Biochemist: The target is an N-acetyltransferase from Eubacteriales, possibly just one domain of it, and the binder is a 63-residue minibinder.

Target: MEQEQGLNIHPLSPELLPLAERFSSGNTYLDGFLQNGDYSLSANIGKTYVFLAEENNEIIGYYNLGMSSVDRIEEVSGNNRYIRMGGAININYFALDERYHRQVYDTLPWGDKIYLSDILLIECLERIEGITNQHIGATFVTLNSTKEGYNLYKRNGFEELEYDMRFTMEDSDHDCTQLYRWVNEDF

Starting binder: MSPEELERRFLLFAEWAREKKANGESKKILRKFIEPMRVQILRYSKKEKYLKRLKELAKEVLS

Here is the predicted structure of the unmutated complex.
Amino acid sequence: MEQEQGLNIHPLSPELLPLAERFSSGNTYLDGFLQNGDYSLSANIGKTYVFLAEENNEIIGYYNLGMSSVDRIEEVSGNNRYIRMGGAININYFALDERYHRQVYDTLPWGDKIYLSDILLIECLERIEGITNQHIGATFVTLNSTKEGYNLYKRNGFEELEYDMRFTMEDSDHDCTQLYRWVNEDF
Amino acid sequence: MSPEELERRFLLFAEWAREKKANGESKKILRKFIEPMRVQILRYSKKEKYLKRLKELAKEVLS
């Protein structure tokens, strides 16, 4: 049997939650979401997946996936109309423990670095593609990016919403930039 | 990025990916390295043929 060599990522469960005790992303909001099981285990919010350290003794990264959609705003006879462009899977939260920020996973032949955060995001996007291929259709992946995460998402194919686009439901954080990409562009 | 630099990067990437496959890199991991190249093609090229070339390379190295 061929050994898969990927990140050690699992759905969050009550048994795994204690491993989040020392998780520190540098953002207390992201830390608090994971560490409070009323939120991170809640199906009403989304599904949390956790990245375990090699010894399986602590959580060092996570993301949470939920549902959204992308709409286009069109003005017709003085009223706004929302035209559904497509359903979306939203990355509600995405975080890596700060000990692993800027940790290089590999270097491309022309010198660009691939960071551990890039690999976690790529694993997240592959999971989303798997969901849309096998379980529930969606056209887009959406997220609200902090300033700290912006470059990570942009280098991984995310773009800002166009002037007449919006997510169906706005998130509460006013200092984020709304980003989107296609679940899977053909190749 | 110039068209010449994109071509250089694609050829370097193709050689690099083939070597990773030859050295036993798992398909799941190889797939993750194709994504950065795809993003550069979409960002810097108007030509569908690069996506086709990447698709052919992916079939070769992920087979």
């Amino acid at each position: 049997m061929e050994q898969e060599q990927g990140l050690n990522i699992h759905p969050l469960s009550p048994e795994l939650l204690p491993l989040a005790e020392r998780f520190s992303s540098g953002n207390t909001y992201l830390d608090g979401f994971l560490q409070n099981g009323d939120y991170s285990l809640s199906a009403n919010i989304g599904k949390t997946y956790v990245f375990l350290a090699e010894e399986n003794n602590e959580i060092i990264g996570y993301y949470n996936l939920g549902m959204s959609s992308v709409d286009r705003i069109e003005e017709v006879s003085g009223n706004n109309r929302y035209i559904r462009m497509g359903g979306a899977i939203n990355i509600n939260y995405f975080a890596l423990d700060e000990r692993y920020h800027r940790q290089v996973y590999d270097t491309l032949p022309w010198g660009d670095k691939i960071y551990l955060s890039d690999i976690l995001l790529i694993e997240c996007l592959e999971r989303i593609e798997g969901i849309t291929n096998q379980h529930i259709g969606a056209t887009f992946v959406t997220l609200n990016s902090t300033k700290e995460g912006y470059n990570l998402y942009k280098r991984n194919g995310f773009e800002e919403l166009e002037y007449d686009m919006r997510f169906t439901m706005e998130d509460s954080d006013h200092d984020c930039t709304q980003l989107y990409r296609w679940v899977n562009e053909d190749f | 990025m110039s068209p010449e630099e994109l071509e250089r990067r694609f050829l370097l990437f193709a050689e690099w990916a083939r070597e990773k496959k030859a050295n036993g890199e798992s398909k799941k991991i190889l797939r993750k390295f194709i994504e950065p190249m795809r993003v550069q093609i979409l960002r810097y090229s108007k030509k569908e043929k690069y996506l086709k070339r990447l698709k052919e390379l992916a079939k070769e190295v992920l087979s």

What does the site look like?

Structural biologist: It combines a strand-and-loop stretch from target Y105 to I114, a helix bearing I119, I122, E123 and E126, the region around N156, and both ends of the chain. Hydrophobic patches lie among many acidic side chains. The binder engages it mainly through helices 1 and 2. Every structure and every change in binding here is predicted, not measured.

Biochemist: With S45E, does the binder become less sticky toward the target?

Structural biologist: No, it is predicted to become stickier, and this mutant becomes the running best. Neither serine nor glutamate at this loop position holds on to the target. Elsewhere, binder I29 and R31 pick up target G6 and E126, while two other contacts lapse, so any benefit is presumably indirect.

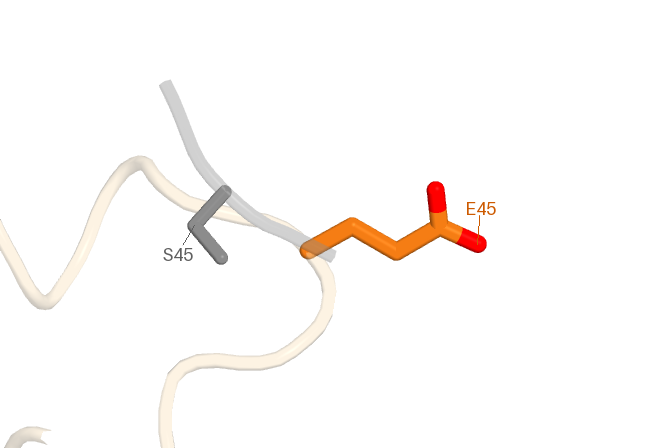
S45E, with no target residue near enough to draw; close-ups show old side chains in gray, new ones in orange and target residues in blue. Dashes in these pictures mark polar contacts in a single prediction; only those that persist from model to model count as bonds in the text.

Biochemist: What is your estimate for R9D, F13I and I29G together?

Structural biologist: They weaken binding greatly, by this estimate, leaving no reliable docked model. Binder R9 had paired with target D112 and leaned on W110, F13 had covered L108 and W110, and I29 had met G6 and Y105. Aspartate could repel D112, and the smaller side chains offer less hydrophobic surface, but the effects cannot be separated.

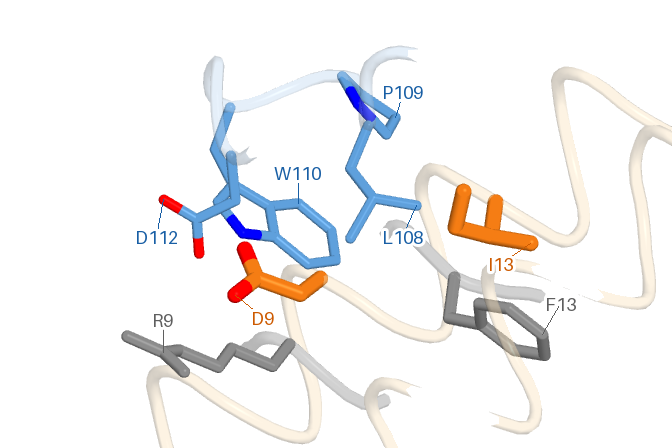
F13I and R9D, with target L108, P109, W110 and D112.

Biochemist: Is V39T a gain, a loss or neutral?

Structural biologist: A predicted loss. In helix 2, valine rests against target N156 and G157, whereas threonine finds no lasting partner. The salt bridge from binder E35 to target R181 also goes. Exchanging a methyl for a hydroxyl may loosen the fit in this setting.

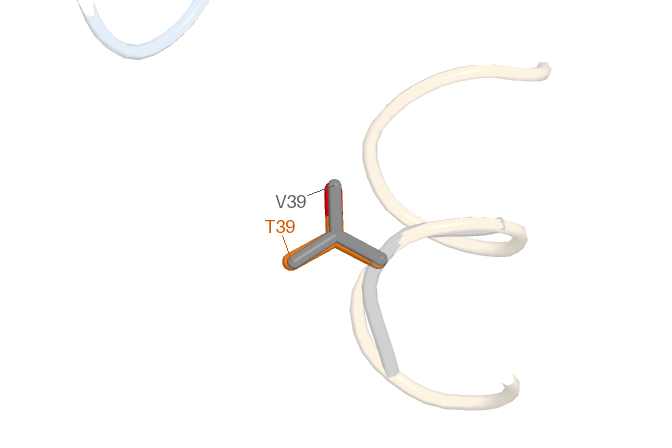
V39T, with the old binder laid onto the new pose and no target residue near enough to draw.

Biochemist: Does I29W make the binder less sticky?

Structural biologist: Yes, less sticky in the prediction. Tryptophan, early in helix 2, keeps isoleucine's contacts with target G6 and Y105 and adds E4 and Q5. However, binder F13 and W16 lose target L108, and K20 loses its bridge to D106. The bulky ring may gain its contacts at helix 1's expense.

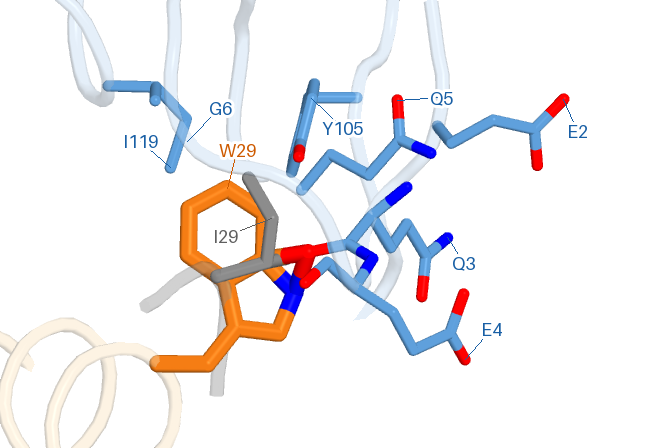
I29W, with target E2 through G6, Y105 and I119.

Biochemist: Do I29M, V39T and R43Q together strengthen, weaken or preserve binding?

Structural biologist: They strengthen it, by this estimate, and all three join S45E in the running best. Methionine keeps target Y105 and trades G6 for I119, plausibly because its flexible chain can reach between two hydrophobic residues. T39 now lies against target R155. Q43 gives up arginine's bridge to target E159 and hydrogen bond to the K154 backbone, but escapes K154's positive charge. Since V39T alone was unfavorable, its companions may compensate, though neither can be credited individually.

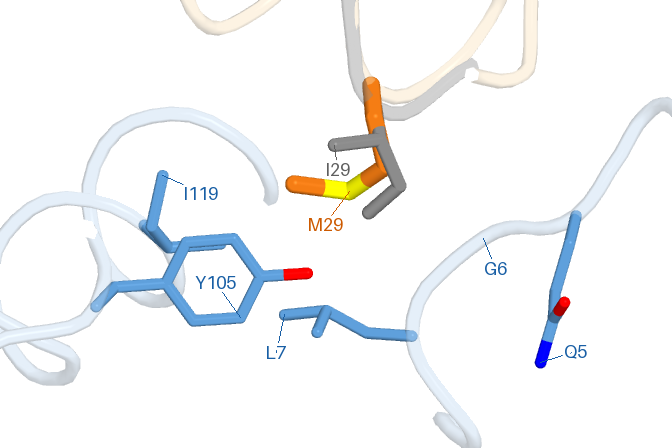
I29M, with target Q5, G6, L7, Y105 and I119.

Biochemist: How would you label M37W with R38H and K55N?

Structural biologist: A large predicted loss. Tryptophan meets target W110, as methionine did, while H38 and N55 lose their predecessors' faint contacts with target D186. The binder settles differently, and its K32 leaves target I119 and E123. Extra bulk against W110 might be responsible, but so might either other replacement.

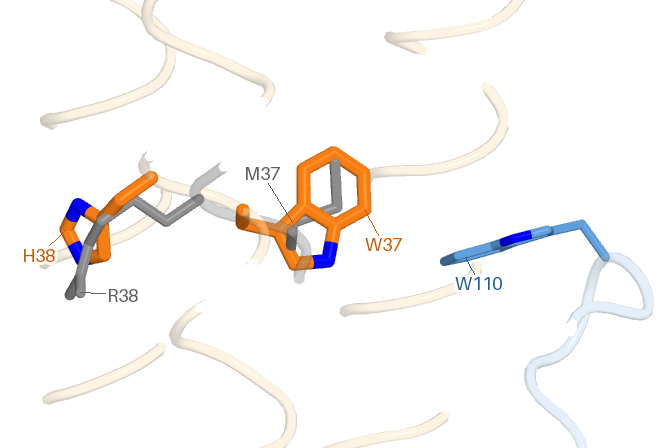
R38H and M37W, with target W110 and the old binder laid onto the new pose.

Biochemist: Is the binder less sticky with K46E?

Structural biologist: No, it is predicted to be about equally sticky, so K46 stays. Neither side chain at this loop position engages the target consistently, which probably explains why reversing the charge matters so little.

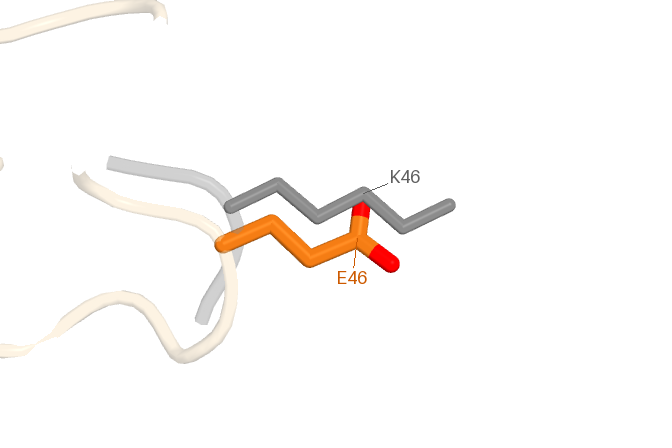
K46E, with no target residue near enough to draw.

Biochemist: What do you expect T39D to do to binding?

Structural biologist: Weaken it, by this estimate. Threonine had touched target R155, but aspartate forms no lasting contact, despite the opposite charge. The binder moves, and the bridge from its R9 to target D112 breaks. As with valine to threonine alone, added polarity may suit this spot poorly.

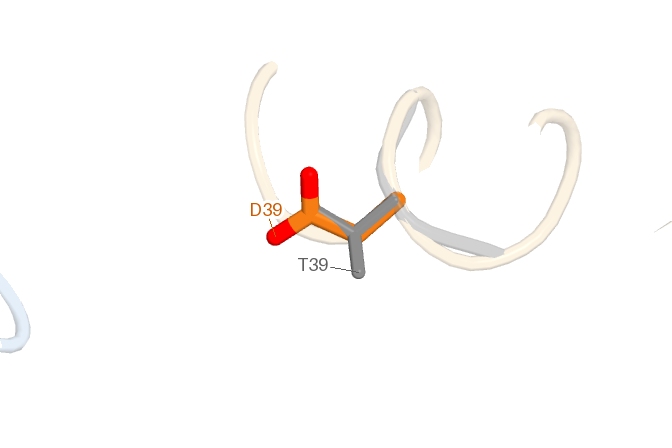
T39D, with the old binder laid onto the new pose and no target residue near enough to draw.

Biochemist: Gain, loss or neutral for K20N, K28E and L42V combined?

Structural biologist: A large predicted loss, with no trustworthy placement of the binder. K20 had bridged to target D106, K28 had lain against G6, and L42 had grazed E185. Removing two positive charges and adding a negative one probably suits this acidic site badly, although no single replacement can be blamed.

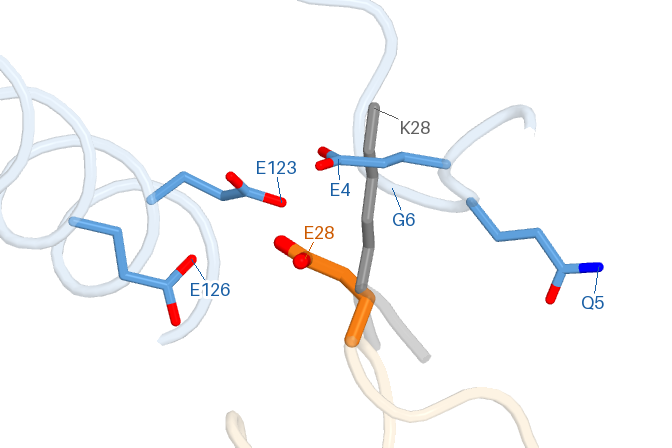
K28E, with target E4, Q5, G6, E123 and E126.

Biochemist: Does L12F cost any stickiness?

Structural biologist: Yes, a great deal in the prediction, and the complex can no longer be modelled with confidence. Leucine in helix 1 sits against target P109. A rigid aromatic ring may not fit there, or may disturb the binder's own packing.

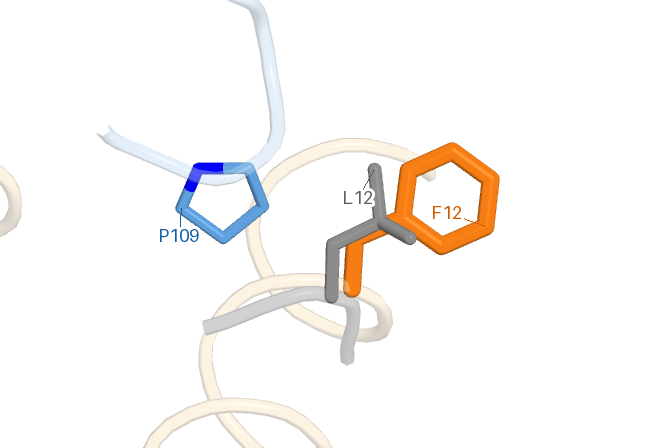
L12F, with target P109.

Biochemist: And your best estimate for R38W?

Structural biologist: It weakens binding greatly, by this estimate. Arginine only brushed target D186, while tryptophan lies against F187. But the binder repositions, and its R9, L12 and F13 lose target D112, P109 and L108, respectively. The new aromatic contact seems a poor exchange for helix 1's hold.

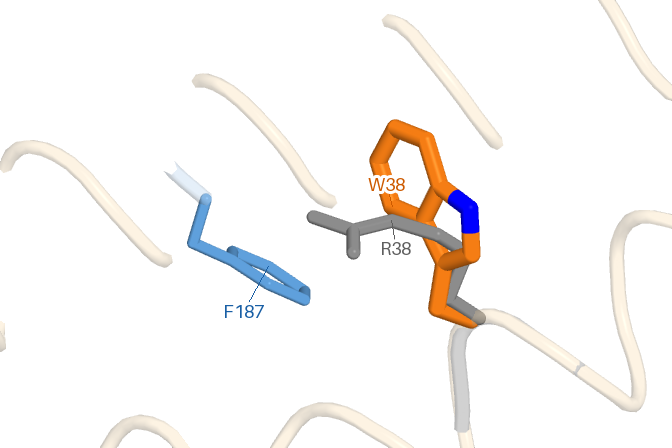
R38W, with target F187 and the old binder laid onto the new pose.

Biochemist: Which label does M29T get?

Structural biologist: Loss, and the predicted drop is large. Methionine spans target Y105 and I119, whereas threonine merely skims Q5. Binder L12, W16 and K32 also shed contacts, while helix 3 gains some near the target's C terminus. Threonine is probably too short and polar for this patch.

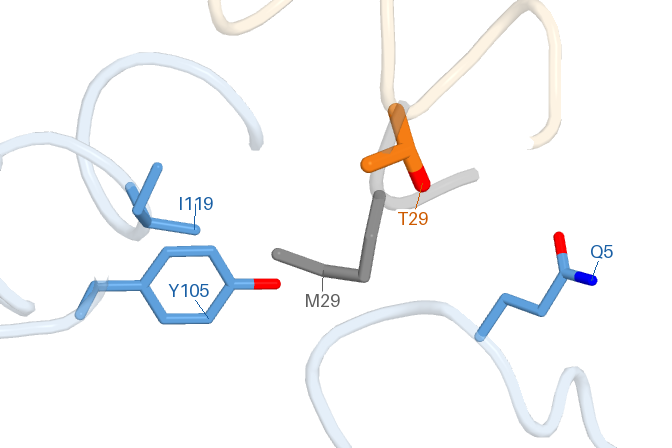
M29T, with target Q5, Y105 and I119.

Biochemist: With M37H, is the binder less sticky?

Structural biologist: Yes, it is predicted to be less sticky. Histidine still touches target W110, but the binder slides, drawing its M29 and K32 off target I119. Flexible, nonpolar methionine may fit against W110 in a way a ring cannot.

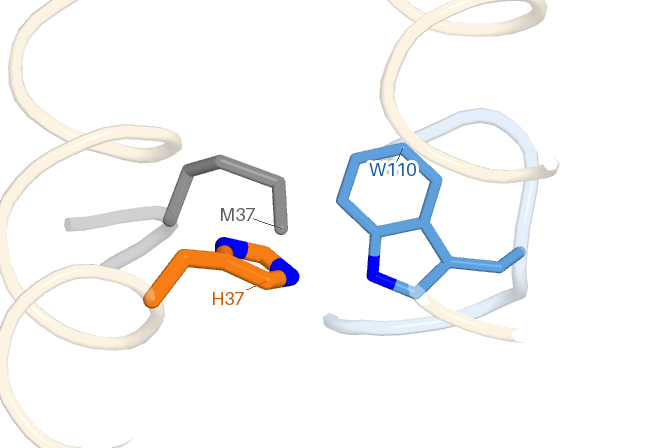
M37H, with target W110 and the old binder laid onto the new pose.

Biochemist: What does the estimate say for E35R, Q40Y and K55E together?

Structural biologist: Weaker predicted binding. R35 keeps target I122 and bridges to E129, but brings positive charge near R181. Y40 keeps target W110 but lacks glutamine's hydrogen bond to D112. Position 55 swaps a marginal contact with target D186 for one with F187. Binder K32 also loses its bridge to target E123. Repulsion from R181 could contribute, though it is not tested separately.

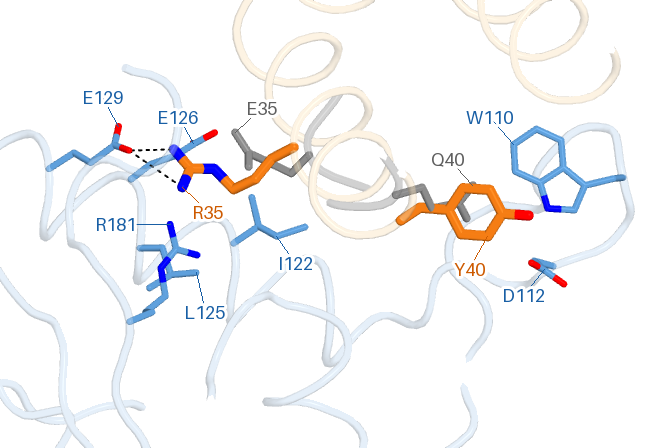
E35R and Q40Y, with target W110, D112, I122, E129 and R181 among the residues drawn.

Biochemist: Is E25H a gain, a loss or neutral?

Structural biologist: A large predicted loss, with the binder's position left uncertain. This loop glutamate makes only glancing contact with target Q3, so the contacts do not explain the result.

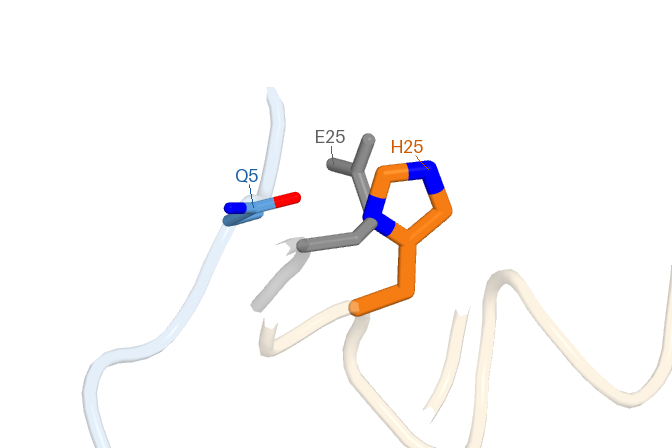
E25H, with target Q5.

Biochemist: Does P36I leave the binder less sticky?

Structural biologist: No, it is predicted to become much stickier, and this mutant takes over as the running best. Proline touches target I114, while isoleucine reaches both I114 and I122. It likely fills the space between them better, and restoring a backbone NH may steady helix 2. The hydrogen bond from binder Q40 to target D112 disappears, so that bond seems dispensable.

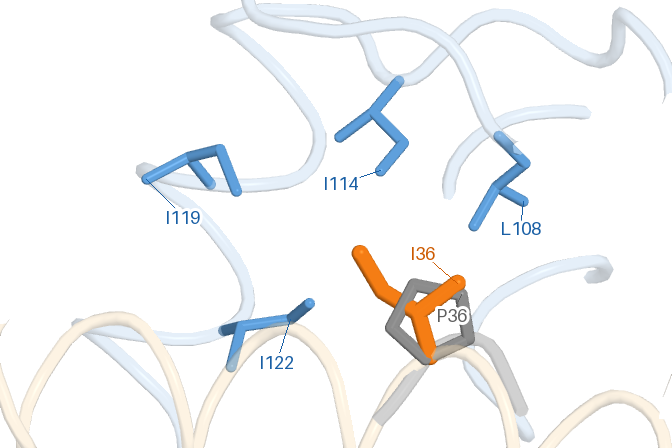
P36I, with target L108, I114, I119 and I122.

Biochemist: Which design is best overall?

Structural biologist: The one carrying I29M, P36I, V39T, R43Q and S45E. It is predicted to bind far better than the start, with a confidently modelled interface.

Final binder: MSPEELERRFLLFAEWAREKKANGESKKMLRKFIEIMRTQILQYEKKEKYLKRLKELAKEVLS

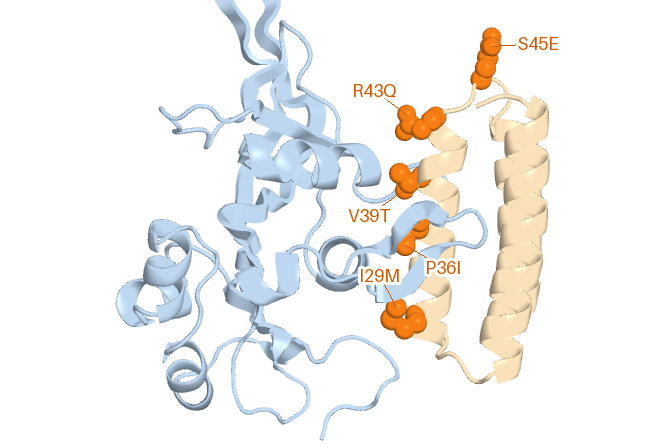
The final complex, with the target in pale blue, the binder in pale orange and side chains that differ from the start as orange spheres.

Biochemist: So what does this target want from a binder?

Structural biologist: The predictions favor a well-fitted hydrophobic center. On helix 2, that means a long, flexible side chain at 29 for target Y105 and I119, F33 against Y105 and I114, isoleucine at 36 for I114 and I122, and methionine at 37 beside W110. On helix 1, L12, F13 and W16 cover target L108 through W110.

Around that center, the models favor complementary charges: binder R9 with target D112, K20 with D106, K32 with E123 and E126, and E35 with R181. These pairings come from the structures, without single replacements to test them.

The predictions argue against rings at binder positions 12, 25, 37 and 38, tryptophan or threonine at 29, and aspartate at 39. They also disfavor local contacts gained while helix 1 loses its hold on the target.